Q: The target is an HTH cro/C1-type domain-containing protein from the Terrabacteria group.

Target sequence: MTNILQNEYRPDYVSAPGETLLETLNAMGMSQAELAKRMERPIKTINEIIQGKATITAETALQLERVLRIPASFWLKREQRYRESLAR

Starting minibinder: MKEETVRVSVKLAREFYLQNREELAKPENLEEQIDKAMSYFSVLIGEDPEIYRRVREEATKVIRELQ

The two are predicted to dock like this:
């Protein structure tokens, strides 16, 4: 059996959605506390998303879009792709 | 600060491309895909033309290497 490395190629690594969120905030110069205030959510909720302890729901994705002007679909697809990468 | 913005913007453009890869046309439409990504992340990129140019150039390179 020669099913070796040729079909185990991972060039499109998918980072966690919370990591992406944190990096975006840092690049914008926005604190997690400020994000939580603008989203009208508790800072604990934001912390949990960033730490990967909570998923990005549709409601959260829409709030992120309103505040960051990044489409909710980006966040939801990001969550989906990340979960898919974990299942593999 | 400018380096961080460029790095994160390029990473976001890469993730945007990967998320939509099943729907993306062949490489000949790459410039339109880059333009859409730049628009989606315009608040992060801001109004600095140097940042815009660098993000566009680097994102194009990274995405072309993924094809």
């Amino acid at each position: 059996m020669t099913n070796i490395l040729q079909n185990e190629y991972r060039p499109d690594y998918v980072s966690a959605p919370g990591e992406t969120l944190l990096e975006t905030l840092n690049a914008m110069g926005m604190s997690q506390a400020e994000l939580a205030k603008r989203m009208e959510r508790p800072i604990k909720t934001i912390n949990e998303i960033i730490q990967g302890k909570a998923t990005i729901t549709a409601e959260t994705a829409l709030q992120l879009e309103r505040v960051l002007r990044i489409p909710a679909s980006f966040w939801l697809k990001r969550e989906q792709r990340y979960r898919e990468s974990l299942a593999r | 600060m400018k380096e961080e913005t460029v790095r994160v913007s390029v990473k976001l453009a890469r993730e945007f491309y990967l998320q939509n890869r099943e729907e993306l046309a062949k490489p000949e439409n790459l410039e339109e895909q880059i333009d859409k990504a730049m628009s989606y992340f315009s608040v992060l990129i801001g109004e600095d033309p140097e940042i815009y140019r660098r993000v566009r150039e680097e994102a194009t390179k990274v995405i072309r290497e993924l094809q």

A: All structures and outcomes here are computed predictions, not experimental measurements.

Q: What do V8F and R14L do to the binder?

A: Val8, in its first helix, rests against the target's Glu23 and Ala27, while Arg14 hydrogen-bonds to the backbone of target Pro11. The variant ranks far worse than the start, which remains the running best. No reliable binding pose emerges. Phenylalanine may be too bulky so close to the target helix, but losing the hydrogen bond could also matter.

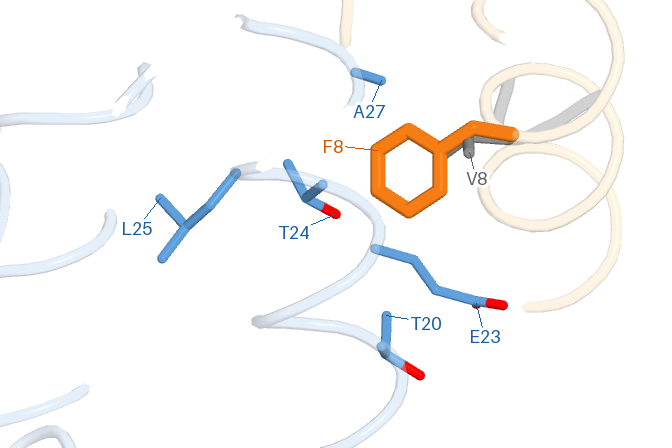
V8F overlaid on the earlier pose near target Glu23, Thr24 and Ala27, with the old side chain gray, the new one orange and target residues blue. These views use one predicted model apiece and draw its polar contacts as dashes; the text follows the consensus of the predictions, so the two can differ.

Q: What about V8N with R21H?

A: Val8 again gives up its place against target Glu23 and Ala27; binder Arg21 has no lasting target contact. This is expected to be a much weaker binder, and its placement is uncertain. Asparagine is close to valine in size, so the cost may lie in shielding a polar amide from water.

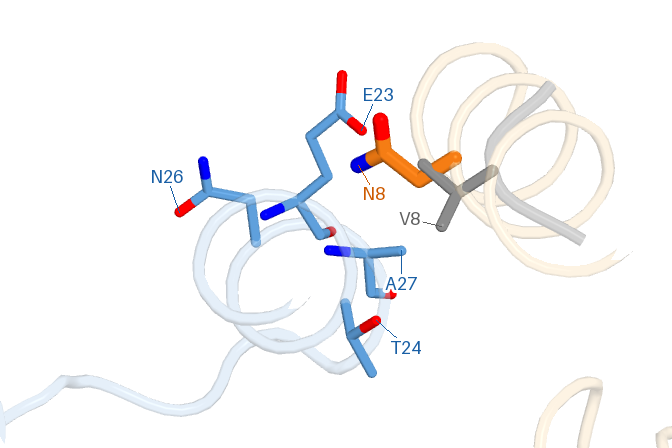
V8N superimposed on the earlier pose beside target Glu23, Thr24 and Ala27.

Q: And if V8N comes with F16V and V43I?

A: Besides Val8, this changes Phe16, which grazes target Phe74, and the loop residue Val43, which leans on target Arg69. It ranks far worse, with no dependable pose. V8N is the shared suspect in this variant and the previous one, though neither isolates it.

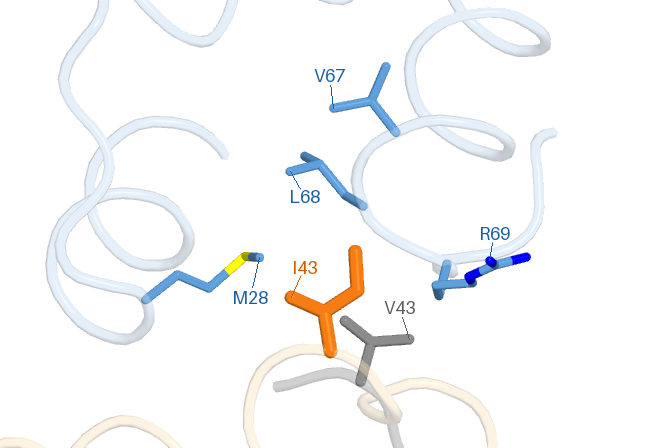
V43I with target Met28, Leu68 and Arg69.

Q: How do E4R, R7K, E15R and V43Q fare?

A: Binder Glu4 touches target Ala27, Arg7 pairs with target Glu23, and Val43 meets target Arg69. Glu15 hydrogen-bonds to target Ser15, lies against target Phe74 and Arg78, and forms a salt bridge with the latter. The combination ranks far worse and cannot be placed reliably. A plausible cause is E15R, which would turn attraction to that arginine into repulsion.

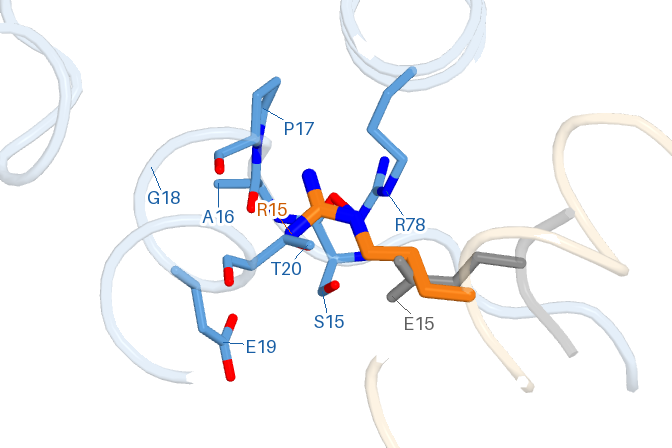
E15R laid onto the earlier pose near target Ser15, Thr20 and Arg78.

Q: What happens with V8W, R14F and L44D?

A: Val8 sits against target Glu23 and Ala27, Arg14 bonds to target Pro11, and the loop's Leu44 covers target Ala27 and Met28. A much weaker binder is expected, with no clear docking position. Tryptophan may crowd the helix, and aspartate would put a charge against nonpolar side chains.

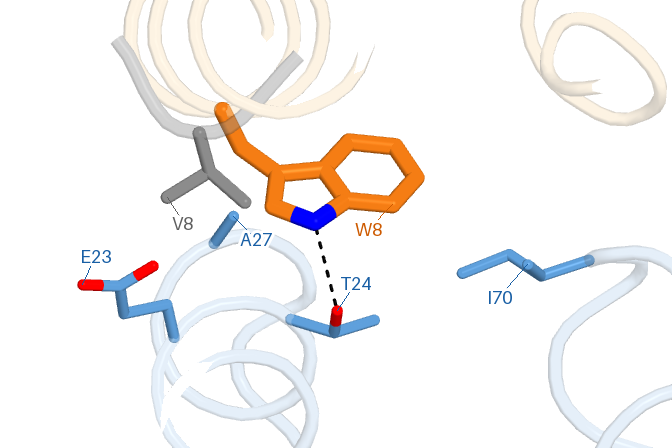
V8W among target Glu23, Thr24, Ala27 and Ile70.

Q: Suppose only the loop changes, through F41L and L44Y?

A: Phe41 nestles against target Ile70 and Phe74, and Leu44 against target Ala27 and Met28. The pair ranks far worse, leaving the new contacts undefined. Leucine may fill less of this hydrophobic patch than the ring does, while tyrosine may need more room than position 44 offers.

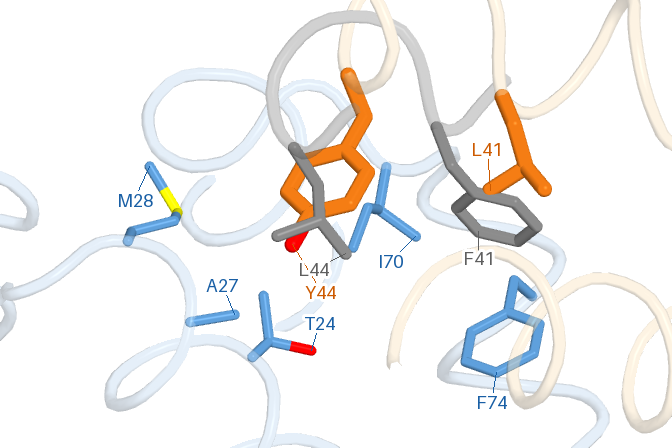
L44Y and F41L with target Ala27, Met28, Ile70 and Phe74.

Q: What comes of T5P, K11S and Q19E?

A: Thr5 brushes target Ala27, and Lys11 forms salt bridges with target Glu19 and Glu23. Binder Gln19 hydrogen-bonds to the backbone of target Phe74 and lies along that residue, Lys77 and Arg78. The result ranks far worse and has no trustworthy pose. Each mutation could contribute: proline disturbs helices, serine cannot form salt bridges, and charged glutamate cannot donate a hydrogen bond as glutamine can.

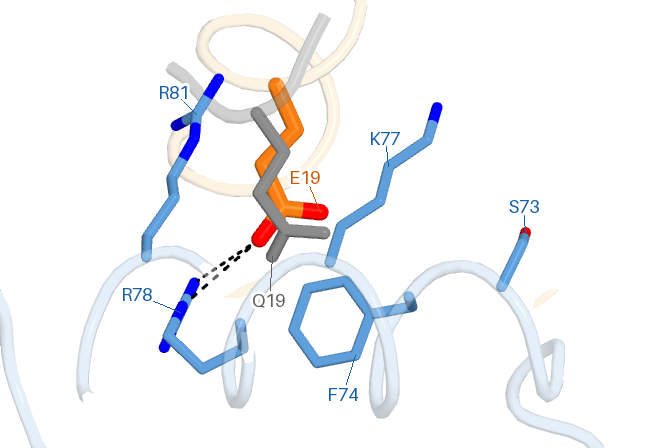
Q19E near target Phe74, Lys77 and Arg78.

Q: And R7I, F41N and L44F?

A: Arg7 pairs with target Glu23, while Phe41 and Leu44 together cover target Ala27, Met28, Ile70 and Phe74. The variant is expected to be a far weaker binder, and how it would sit is unclear. A small, polar asparagine is probably a poor substitute for phenylalanine on this surface, although the other mutations may share the blame.

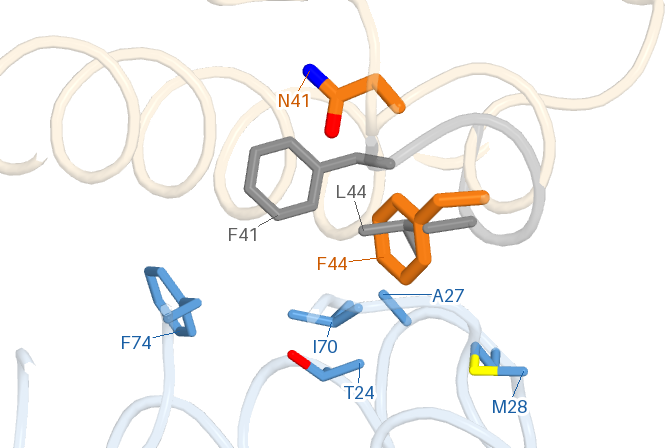
L44F and F41N beside target Ala27, Met28, Ile70 and Phe74.

Q: What is the effect of R7K, L18P and R21S?

A: All lie in the first helix, where Arg7 pairs with target Glu23, Leu18 just reaches target Arg81, and Arg21 has no regular partner. This ranks far worse, without a settled pose. Proline lacks the backbone hydrogen that a helix needs, so it may do damage even at a marginal contact.

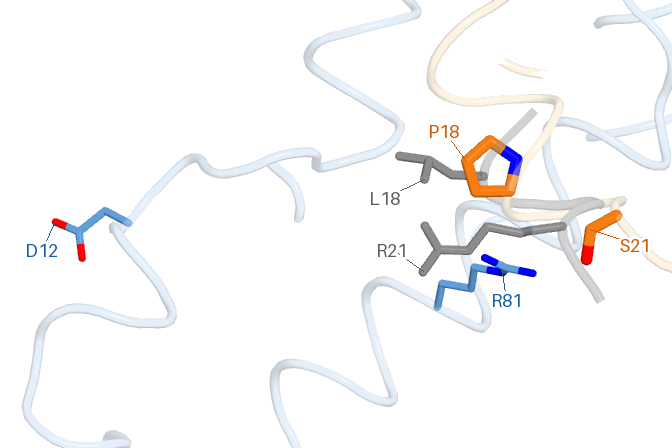
L18P and R21S with target Asp12 and Arg81.

Q: How about L12P with R14A?

A: Leu12 presses on target Phe74, and Arg14 bonds to the backbone of target Pro11. The prediction is a much weaker binder with no well-defined complex. Proline here probably both sacrifices hydrophobic contact and distorts the helix that carries much of the interface.

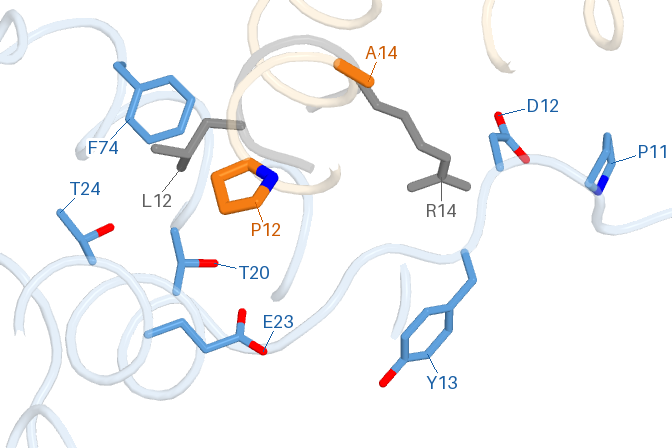
L12P and R14A overlaid on the earlier pose near target Pro11, Thr20 and Phe74.

Q: Where do R14F, Q19W and Y40E lead?

A: Arg14 and Gln19 hydrogen-bond to the target backbone at Pro11 and Phe74, respectively, and Tyr40, in the second helix, rests on target Pro71. The variant ranks far worse, and its pose is unresolved. Large rings may be unable to reproduce those polar contacts, but their effect cannot be separated from that of Y40E.

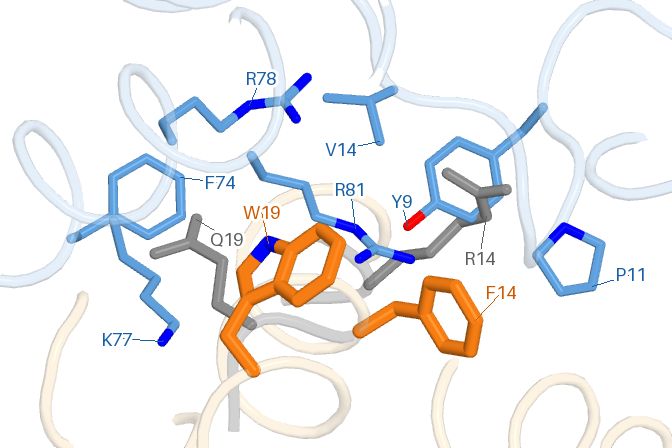
Q19W and R14F with target Pro11, Phe74, Lys77 and Arg78.

Q: What do E15K, L18F and N20H give?

A: Glu15 has its salt bridge to target Arg78, Leu18 skims target Arg81, and Asn20 hydrogen-bonds to target Lys77. Against the running best, still the start, this ranks far worse. No credible pose is found. As with E15R, a positive side chain would face an arginine-rich surface, making repulsion a likely factor.

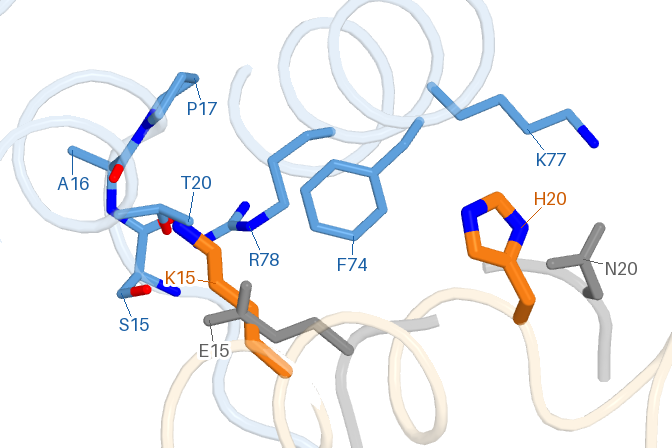
E15K and N20H superimposed on the earlier pose near target Phe74, Lys77 and Arg78.

Q: What about T5V, E23A and V43A?

A: Thr5 lightly touches target Ala27, the binder's own Glu23 has no lasting target contact, and Val43 leans on target Arg69. This variant ranks better and becomes the running best. Val5 now packs against target Ala27, and Ala43 keeps the Arg69 contact. Elsewhere, binder Glu15 gains a salt bridge with target Arg81, while Gln19 loses its packing against target Arg78. Swapping threonine's hydroxyl for a methyl plausibly suits the nonpolar alanine, though no single mutation can be credited.

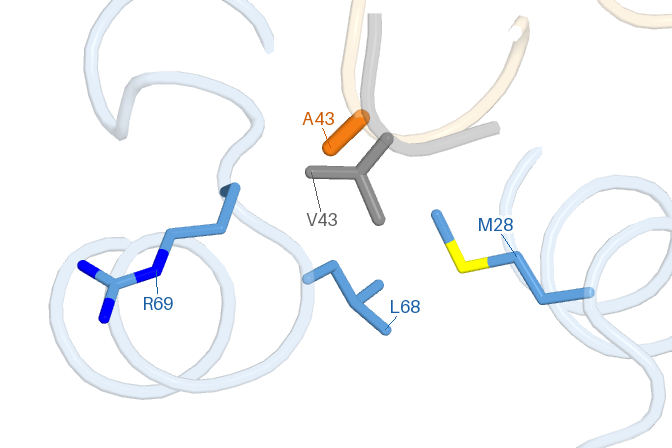
V43A beside target Met28, Leu68 and Arg69.

Q: On that background, what do F16Y and Y40K do?

A: Phe16 only grazes target Phe74, and Tyr40 rests on target Pro71. A stronger binder is expected, so both mutations carry forward. Tyr16 makes fuller contact with target Phe74, which may explain the gain. Lys40 still lies against target Pro71, suggesting that its hydrocarbon stem can stand in for a ring.

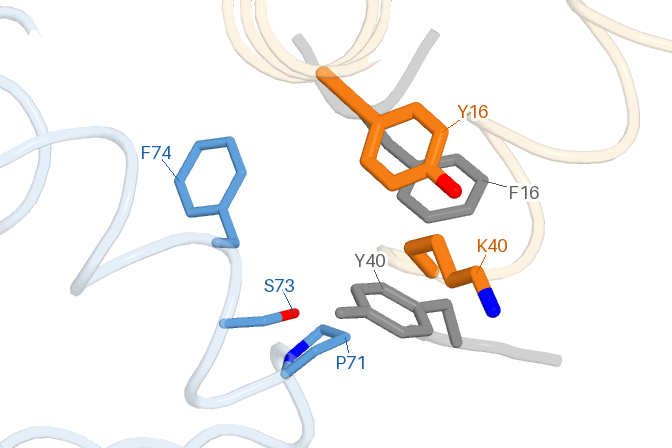
Y40K and F16Y with target Pro71, Ser73 and Phe74.

Q: And E15W with Y16F?

A: In the running best, Glu15 forms salt bridges with target Arg78 and Arg81, and both it and Tyr16 touch target Phe74. The variant ranks far worse and is dropped. It has no reliable pose. Because earlier designs dock with Phe16, suspicion falls mainly on E15W. Tryptophan, like arginine and lysine, removes the negative charge that this site seems to need.

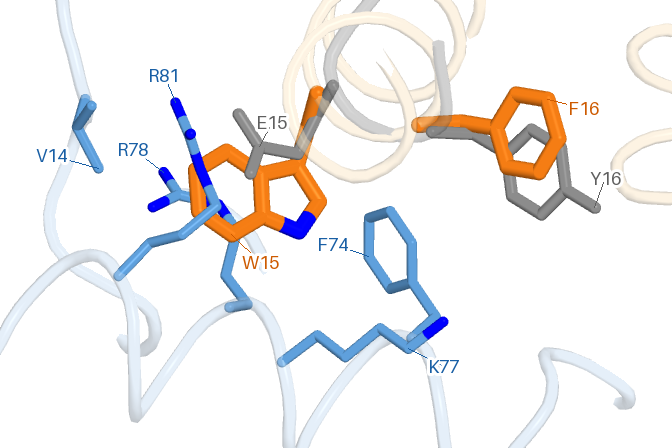
E15W and Y16F laid onto the earlier pose near target Phe74, Arg78 and Arg81.

Q: How do I34V and S42P fare?

A: Neither Ile34, in the second helix, nor Ser42, in the following loop, touches the target consistently. The pair ranks better and joins the running best. Pro42 adds a contact with target Arg69. In a loop, proline's rigidity may help hold the neighboring residues in place, although I34V could also contribute.

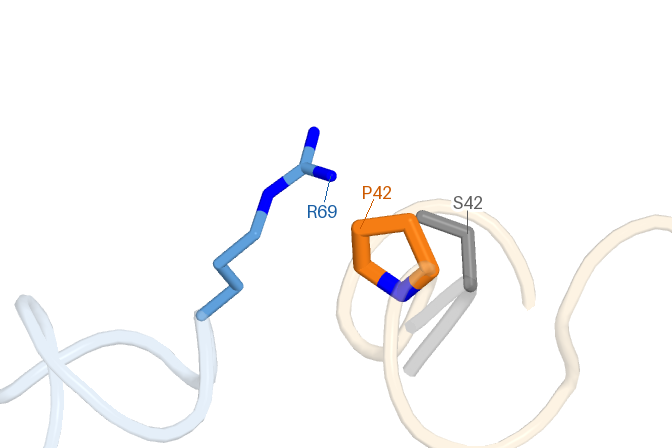
S42P next to target Arg69.

Q: What happens with L12N and F41L?

A: Leu12 and Phe41 both press on target Phe74, and Phe41 also meets target Ile70. This is expected to be a much weaker binder, so the running best stands. The variant's placement is uncertain, but a polar amide and a smaller side chain would probably erode the hydrophobic cluster around the target's ring.

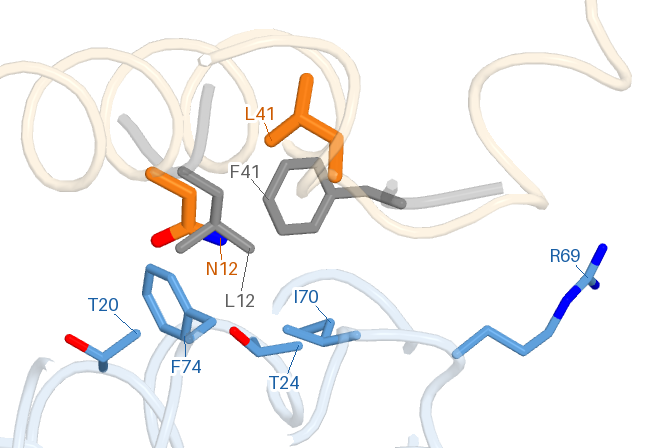
L12N and F41L with target Thr24, Ile70 and Phe74.

Q: What comes of A23E, P27I and L44V?

A: Binder Ala23 and Pro27 make no steady contact, while Leu44 at this stage touches target Met28. The variant ranks better and becomes the running best, with the original glutamate back at position 23. Val44 keeps the contact with target Met28, and the other two positions gain none, so the contacts do not explain the improvement.

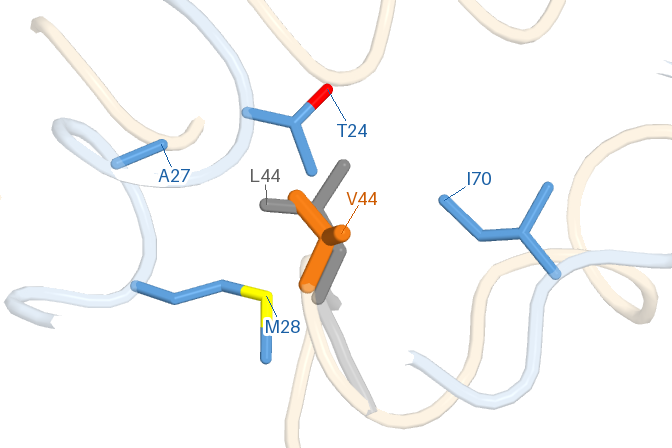
L44V near target Ala27, Met28 and Ile70.

Q: And M1S, E3D, E4T and A13I?

A: Met1 brushes target Ala27 and Gly29, Glu4 lies against target Ala27, and binder Glu3 and Ala13 have no regular target partner. The result is expected to be a stronger binder, and all four mutations are kept. Thr4 retains the contact with target Ala27, while Ser1, Asp3 and Ile13 make no lasting ones. A compact, uncharged threonine may suit that alanine better than glutamate does, but the contacts leave the cause open.

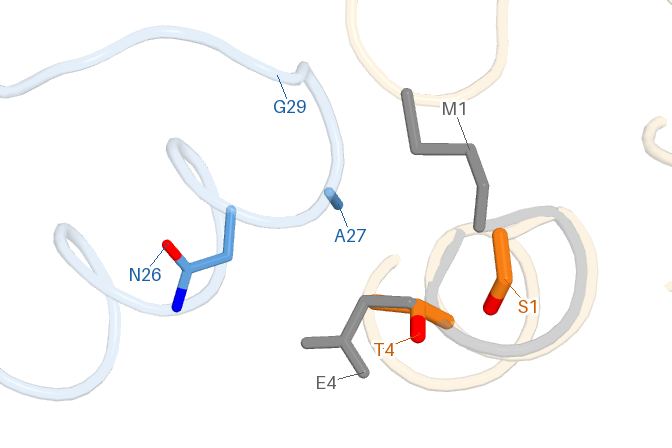
E4T and M1S with target Asn26, Ala27 and Gly29.

Q: Which design is best overall?

A: That last variant, which ranks far better than the start and has a confidently predicted interface. It carries M1S, E3D, E4T, T5V, A13I, F16Y, P27I, I34V, Y40K, S42P, V43A and L44V.

Final sequence: SKDTVVRVSVKLIREYYLQNREELAKIENLEEQVDKAMSKFPAVIGEDPEIYRRVREEATKVIRELQ

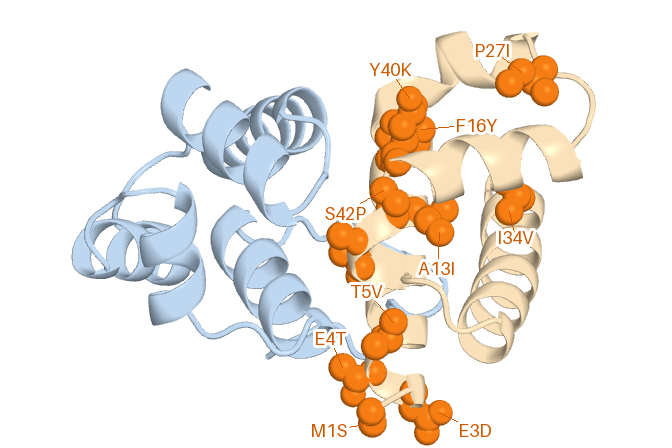
The whole final complex, with the target pale blue, the binder pale orange and side chains that differ from the start as orange spheres.

Q: What does this target want from a binder?

A: The predictions favor a hydrophobic cluster around target Phe74, built from binder Leu12, Tyr16 and Phe41, with Phe41 also reaching target Ile70. Against target Ala27 they favor compact, uncharged side chains: Thr4, Val5 and Val8. Binder Lys40 lies on target Pro71, and the loop beyond it fares well with small nonpolar residues, Pro42 and Ala43 on target Arg69 and Val44 on target Met28.

Around this core, they favor complementary polar groups. Binder Lys11 supplies a positive charge for target Glu23, and Glu15 a negative one near target Arg78 and Arg81. The amides of binder Gln19 and Asn20 hydrogen-bond to the target's Phe74 backbone and Lys77, respectively.

They disfavor variants with proline inside the first helix, bulky or polar replacements for Val8, loss of Leu12, Glu15 or Phe41, or an aromatic or acidic residue at binder position 44. Because the mutations always come in groups, each of these preferences is an inference.